# Substitutions in a minibinder against LptE

An arginine stands out from the strands of the target site, with a glutamate nearby and small, uncharged side chains alongside. The target is LptE, an LPS assembly lipoprotein from Alphaproteobacteria, and the binder is a helical design of 67 residues.

Target sequence: MRLAPVFALAAALLTAACGFQPLYQGGADGAVRGGIAGVEVGPIADRLGQEMRNRLIERMGSGEGSDYRLDVVLNTETEGFGIRSDAAATQEQMILTAAIRLTPIGTDTPVIEDTLRARTSYDLVLSDYATVAEREDAARRLAFELAERIHRRLALYFNQKDKEKTGQ

Starting design: SEEERIERLEARLAFLERVIEILEDQIAKHAEDPSAPPEDRRQAEANLAQARAEYEANRARLEEILA

Predicted structure:
């Protein structure tokens, strides 16, 4: 089952509570799904980028991706805090930043340029080996979180584009 | 309008500055990690060269408008 229907199911539950139509009516949902299937995800640097790219491709579906190119540049940063009496940090925060660009193929004018950030914190009282593993796990979790947010950003764009096309 | 064009170019330059900073940091991290695959560094350097070229092209366009 594609992940887009899962997100729209959650939105449909909210619309029932608020009294507006579910987002999964065939016209709007089909236009968003069709738009996303037309997106080719470019290479993303490093192992973490390869993991994010694989997640994005899973979410985009099995289409050829011939209408748009999505480019993503990632960076991780860490910052220590929670100082002990020996001046060593007791906690670390990781921030993952993604700069994203969506460009229609055959043009040089992007339709999306944005920066997305996600963060998480964890304790540093563990061994050095455990700390390395924790950092790798945190980075992967943040990359998957940003992949989901990128997918939602694309869905928003294609939904807005469909509304402008249909005069709604 | 010319104001909208200027604002779009300024926003693009700011975005490209962020991309360049990210790529420079990636390259610095690769230089510090001897286990990092050489292909990842080469790709980051290629991406940086492209981002810098795009930045200069957009900066030149903005300067032309403001002249």
């Amino acid at each position: 089952m594609r992940l887009a229907p899962v997100f729209a199911l959650a939105a449909a539950l909210l619309t029932a509570a608020c009294g507006f139509q579910p987002l999964y009516q065939g016209g709007a949902d089909g236009a968003v799904r069709g738009g996303i299937a037309g997106v080719e995800v470019g290479p993303i640097a490093d192992r973490l980028g390869q993991e994010m790219r694989n997640r994005l491709i899973e979410r985009m579906g099995s289409g050829e991706g011939s209408d748009y190119r999505l480019d993503v540049v990632l960076n991780t940063e860490t910052e220590g805090f929670g100082i002990r009496s020996d001046a060593a940090a007791t906690q670390e925060q990781m921030i993952l930043t993604a700069a994203i660009r969506l460009t229609p193929i055959g043009t040089d004018t992007p339709v999306i340029e944005d920066t997305l950030r996600a963060r998480t914190s964890y304790d540093l009282v563990l061994s050095d080996y455990a700390t390395v593993a924790e950092r790798e796990d945190a980075a992967r979790r943040l990359a998957f979180e940003l992949a989901e947010r990128i997918h939602r950003r694309l869905a928003l764009y294609f939904n807005q584009k469909d509304k402008e096309k249909t005069g709604q | 309008s010319e104001e909208e064009r200027i604002e779009r170019l300024e926003a693009r330059l700011a975005f490209l500055e962020r991309v360049i900073e990210i790529l420079e940091d990636q390259i610095a991290k690769h230089a510090e990690d001897p286990s990092a695959p050489p292909e990842d560094r080469r790709q980051a350097e290629a991406n940086l060269a492209q981002a810098r070229a795009e930045y200069e092209a957009n900066r030149a366009r903005l300067e032309e408008i403001l002249a």

All structures and effects on binding here are a prediction model's estimates, presumably reasonable but never measured. Each step makes substitutions in the reference, meaning the best binder so far, and is compared with it.

## Step 1: V to M at position 19, K to L at position 29

On the first helix, V19 grazes target A99, while K29 hydrogen-bonds to target N75 and the backbone of T76. The pair is flagged as probably looser than the reference and is dropped. M19 reaches target R101, but leucine cannot make the lysine's hydrogen bonds, a plausible cause of the loss.

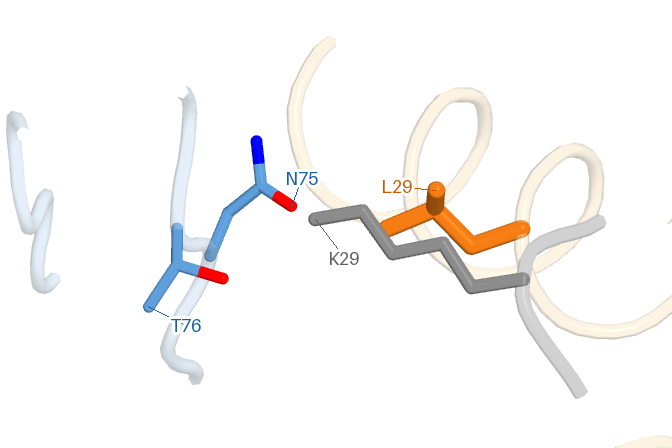
K to L at position 29 by target N75 and T76, with the old side chain gray, the new one orange and target residues blue. Each close-up shows one of several predicted models, with close polar atoms joined by dashes; the discussion ignores those that don't recur across predictions.

## Step 2: F to P at position 15, D to H at position 25

In the same helix, F15 covers target A99, I100, R101, E113 and D114, and D25 rests on target N75. Against LptE, the prediction is strongly unfavorable. The variant cannot be placed reliably, perhaps because proline both removes the ring and disrupts the helix.

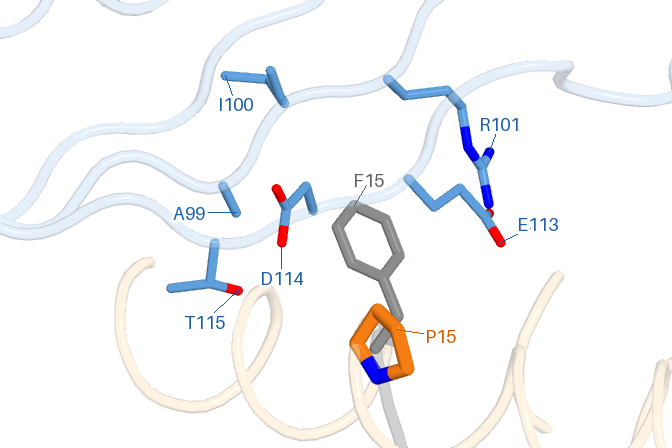
F to P at position 15, overlaid on the earlier pose near target A99, R101 and E113.

## Step 3: D to N at position 25

D25, lying against target N75, now changes alone. The substitution seems to help predicted binding and enters the reference. N25 hydrogen-bonds to target E77, which likely prefers a neutral amide to another negative charge.

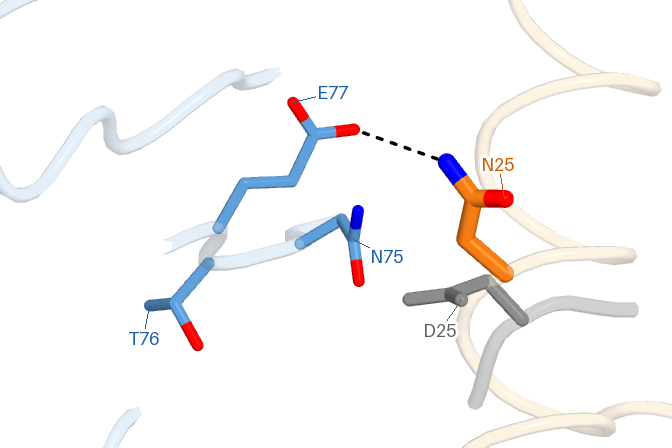
D to N at position 25, with target N75, T76 and E77.

## Step 4: R to K at position 12, N to Q at position 47

R12 touches target P110 and forms a salt bridge with E113, close to the like-charged R101. N47, on the binder's second helix, has no lasting contact. The pair registers as probably tighter in the model and is kept. K12 retains the bridge without touching P110, Q47 skims target V73, and binder L23 leaves that valine. These shifts do not clearly explain the gain.

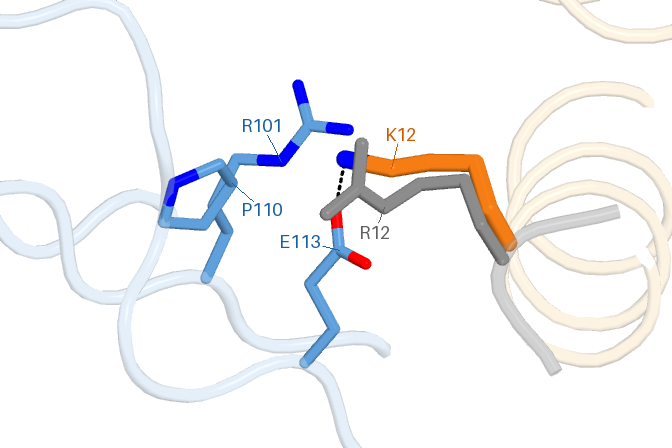
R to K at position 12, among target R101, P110 and E113.

## Step 5: Q to L at position 43

Binder Q43, on the second helix, only brushes the target's P43. The computed effect is favorable, and leucine is carried forward. It settles against target P43, I44 and A45, probably giving this nonpolar loop a better partner. Binder D40 also gains contact with target A45 and the D46 backbone, and L23 returns to target V73.

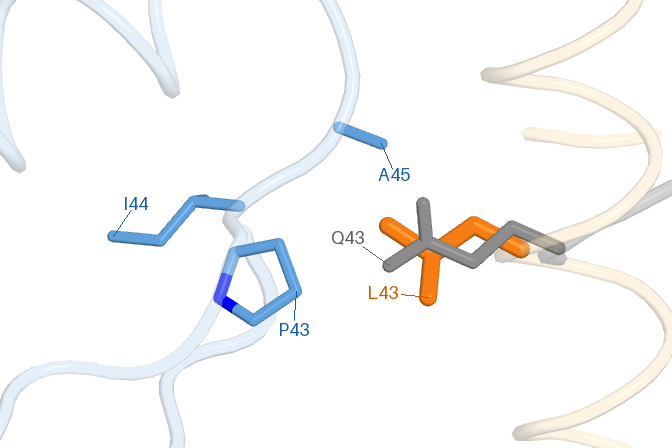
Q to L at position 43, beside target P43, I44 and A45.

## Step 6: L to H at position 43

L43 lies along the target loop from P43 to A45. Histidine seems to hurt predicted binding, so leucine stays. The more polar ring finds no steady contact, and the gains at D40 and L23 vanish, suggesting that leucine helps seat both helices.

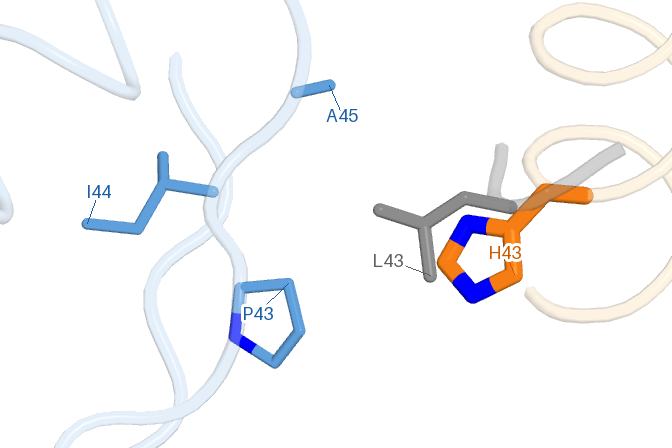
L to H at position 43, facing target P43, I44 and A45.

## Step 7: I to L at position 22

I22, on the first helix, spans target V73, L74, N75, T97 and A99. The variant is flagged as probably indistinguishable from the reference, which stands. Leucine still meets V73, N75 and T97, apparently enough for a similar hydrophobic side chain to serve.

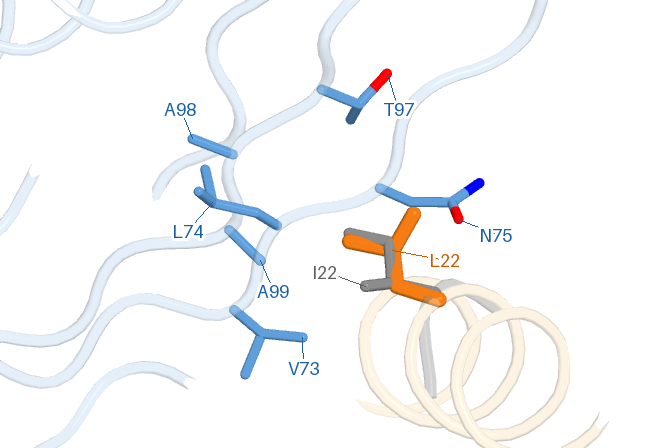
I to L at position 22, over target V73, N75 and T97.

## Step 8: I to H at position 22, L to V at position 43

I22 sits on the target strands around V73, and L43 on the target's P43 loop. The forecast for this pair is strongly unfavorable. No dependable binding geometry emerges; added polarity at one hydrophobic contact and shorter reach at the other could both contribute.

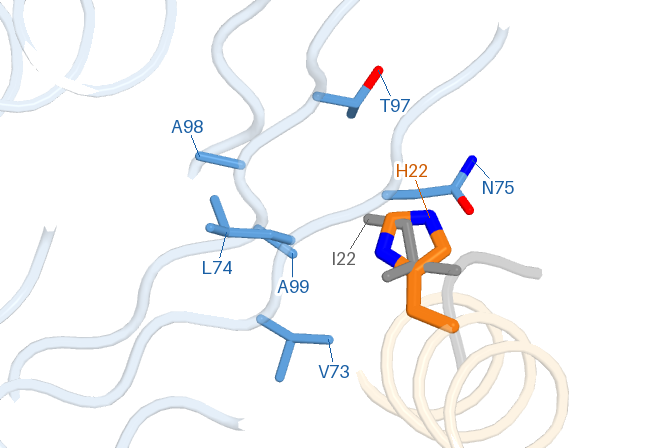
I to H at position 22, near target V73, N75 and A99.

## Step 9: K to D at position 12, F to S at position 15

K12 pairs with target E113, and F15 covers the adjoining patch around target R101. These substitutions seem to hurt modelled binding severely. The binder's placement becomes uncertain. Aspartate would be expected to repel E113, and serine to leave the patch bare.

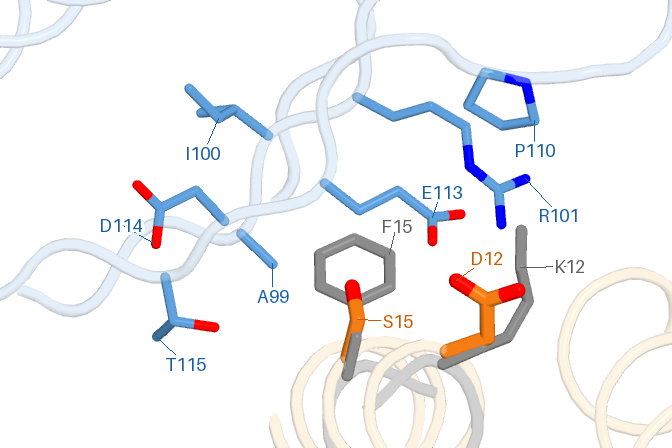
K to D at position 12 and F to S at position 15, superposed on the earlier pose by target R101 and E113.

## Step 10: H to E at position 30, L to N at position 43

H30 hydrogen-bonds to target D46, while L43 covers the loop residues just before it. The variant is probably far looser than the reference, by prediction. It has no convincing docked arrangement, plausibly because an acid would face D46 and a polar amide would face the nonpolar stretch.

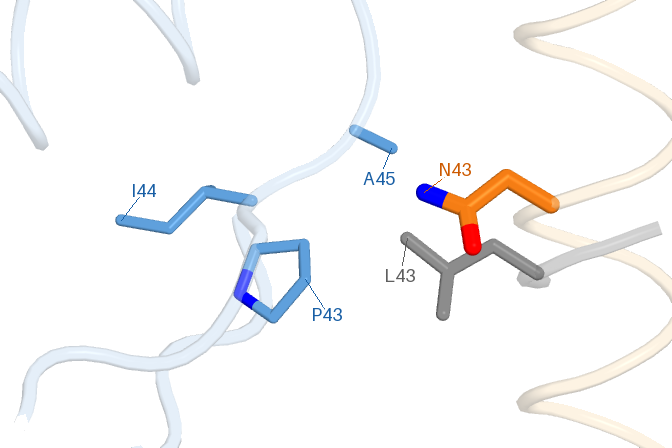
L to N at position 43, with target P43, I44 and A45.

## Step 11: R to Y at position 18, D to Y at position 40

R18 just reaches target T115. D40 touches target A45 and D46, hydrogen-bonding to the latter's backbone. Against this target, the pair is computed to be strongly unfavorable. Y18 meets target T97 and T115, and Y40 trades the backbone bond for one to target Q50. However, F15 loses target I100 and I22 loses target L74 and T97, so the bulky rings may disturb the existing fit.

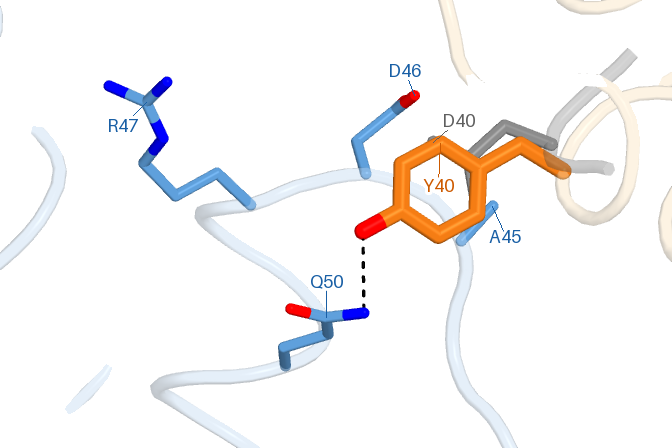
D to Y at position 40, beside target A45, D46 and Q50.

## Step 12: F to V at position 15, Q to N at position 47

F15 occupies its patch around target R101, and Q47 lightly contacts target P43 and V73. The pair seems to do great harm to predicted binding, leaving no reliable pose. Since earlier designs dock with N47, loss of the aromatic ring is the likelier cause.

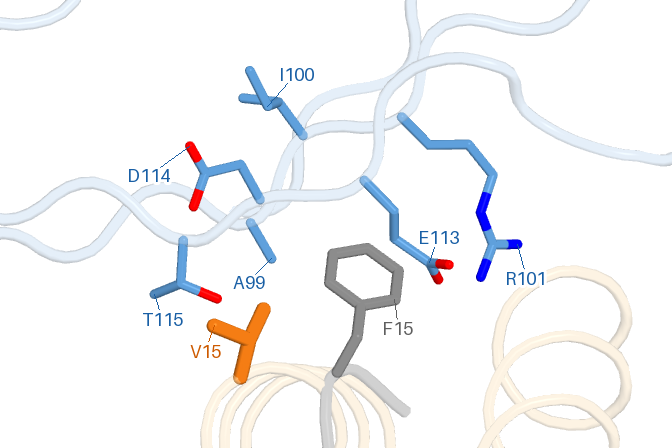
F to V at position 15, over target A99, R101 and E113.

## Step 13: F to E at position 15, P to R at position 38

F15's partners include target E113 and D114, whereas P38, on the second helix, has no stable partner. This variant is flagged as probably much looser than the reference. Its position on the target is unresolved, possibly because glutamate replaces a broad hydrophobic surface with a charge next to acidic residues.

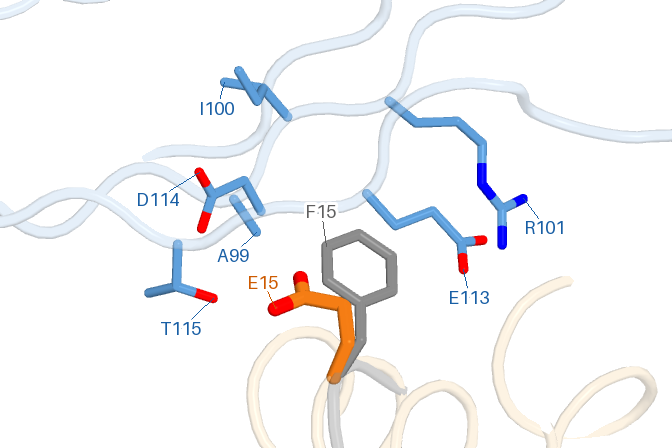
F to E at position 15, laid onto the earlier pose near target R101, E113 and D114.

## Step 14: P to S at position 37, E to R at position 45

Neither P37, in a binder loop, nor E45, on the second helix, steadily touches the target. The prediction is favorable, and both substitutions join the reference. The new residues also stay clear of the target, so contacts do not explain the gain; an effect on the binder's own shape or charge is possible.

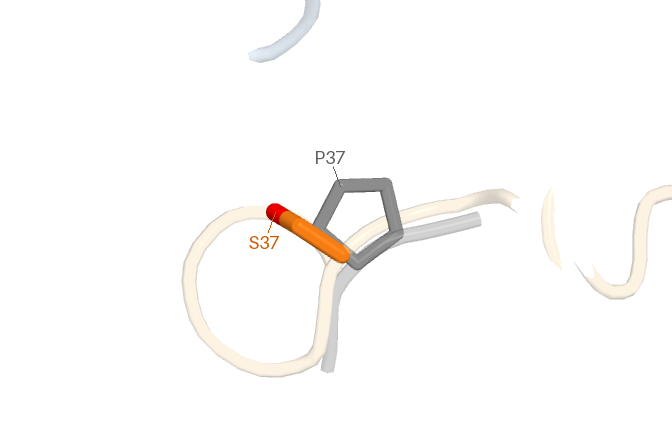
P to S at position 37, with no target residue near enough to draw.

## Step 15: K to R at position 12, L to F at position 23

K12 rests against target E113 in a salt bridge, and L23 touches target V73. Modelled binding seems to suffer greatly. The bridge and the V73 contact survive, but binder I22, N25 and L43 lose target L74, N75 and P43, respectively. The larger F23 may act as a wedge, though the return to arginine could also cost something.

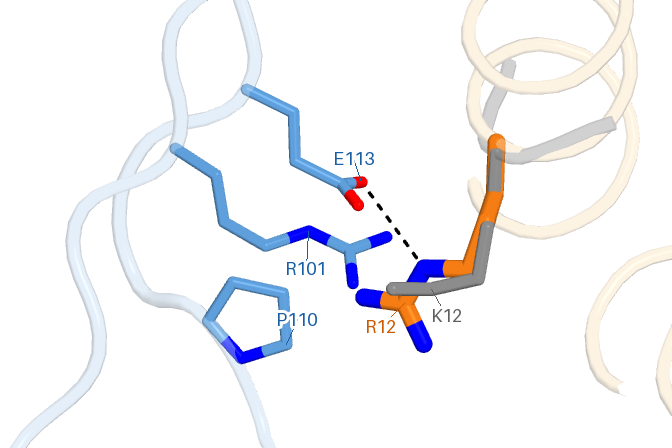
K to R at position 12, among target R101, P110 and E113.

## Step 16: L to A at position 16, H to N at position 30

L16 grazes target R101, while H30 both leans on and hydrogen-bonds to target D46. The model marks the pair as probably looser. A16 is out of contact, N30 keeps only the hydrogen bond, and I22 and N25 slip off target N75. The smaller side chains may offer too little surface.

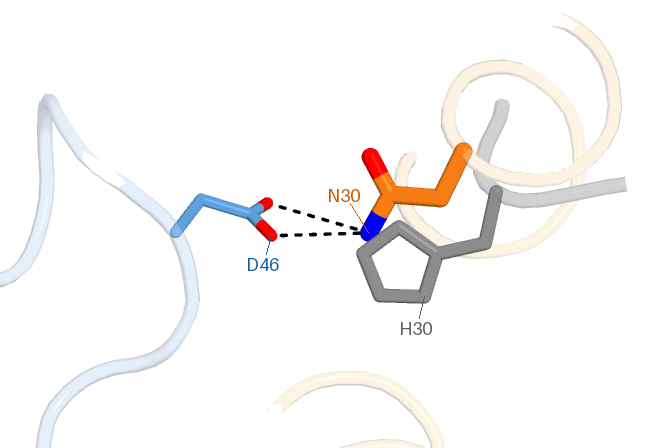
H to N at position 30, next to target D46.

## Step 17: F to Y at position 15, R to L at position 18

F15 covers the patch around target I100 and R101, and R18 brushes target T115. No clear effect is predicted, and the reference stands. Y15 keeps the patch and adds a hydrogen bond to the I100 backbone, while L18 rests on T115. Retaining the ring appears to matter more than adding these contacts.

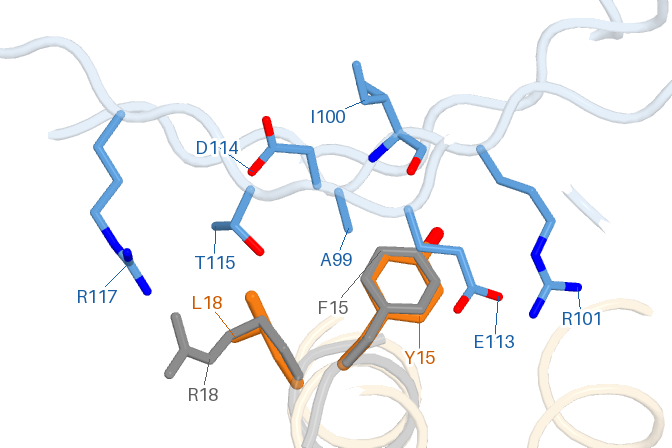
F to Y at position 15 and R to L at position 18, with target I100, R101 and T115.

## Step 18: N to K at position 25

In the current reference, N25 lies against target N75. Lysine seems not to matter for predicted binding and is not adopted. It forms a salt bridge with target E77, which suggests that avoiding an acid here counts for more than supplying a positive charge.

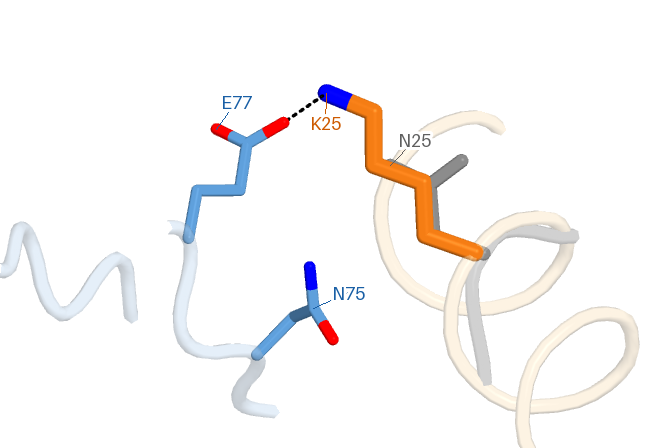
N to K at position 25, near target N75 and E77.

## Step 19: R to Y at position 18, N to L at position 25

R18 skims target T115, and N25 contacts target N75. The pair is flagged as probably looser than the reference. L25 hardly reaches N75, and binder K29 loses its hydrogen bond there. As in step 11, Y18 meets target T97 and T115 while F15 loses target I100 and I22 loses target L74, hinting that this tyrosine shifts the helix.

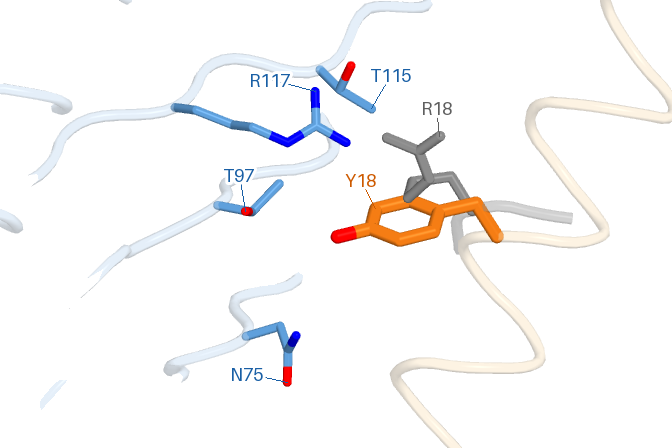
R to Y at position 18, by target T97, T115 and R117.

## The final design

The best design comes from step 14 and is predicted to bind far better than the start, with a confidently modelled interface. Its new residues are K12, N25, S37, L43, R45 and Q47.

Final sequence: SEEERIERLEAKLAFLERVIEILENQIAKHAEDPSASPEDRRLARAQLAQARAEYEANRARLEEILA

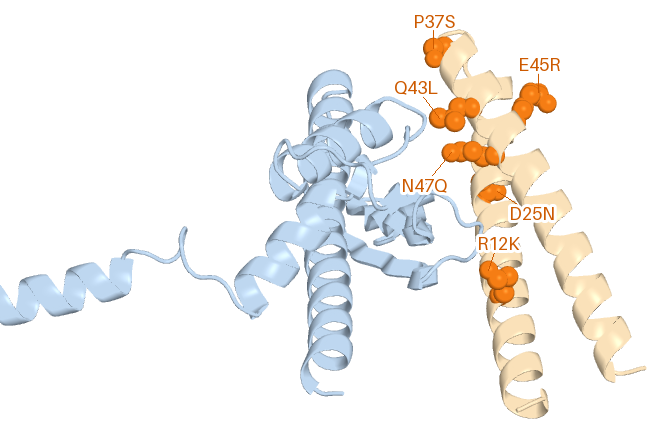
The whole final complex, with the target pale blue, the binder pale orange and side chains that differ from the start as orange spheres.

## What the predictions favor

Against the target strands, the predictions favor an aromatic ring at binder position 15, isoleucine or leucine at 22, and leucine at 23. Against the target loop from P43 to A45, leucine at 43 does better than glutamine or histidine.

Polar contacts surround this core. Binder K12 and E54 form salt bridges with target E113 and R101, respectively. Binder Q26, K29 and D40 hydrogen-bond to the target backbone, and H30 to target D46. Near target E77, position 25 suits asparagine or lysine rather than aspartate.

The predictions argue against losing the ring at 15, putting polar residues at 22 or 43, placing acids at 12 or 30, and adding bulky aromatics at 18, 23 or 40. Most of these warnings rest on paired substitutions, so the share of each position remains an inference.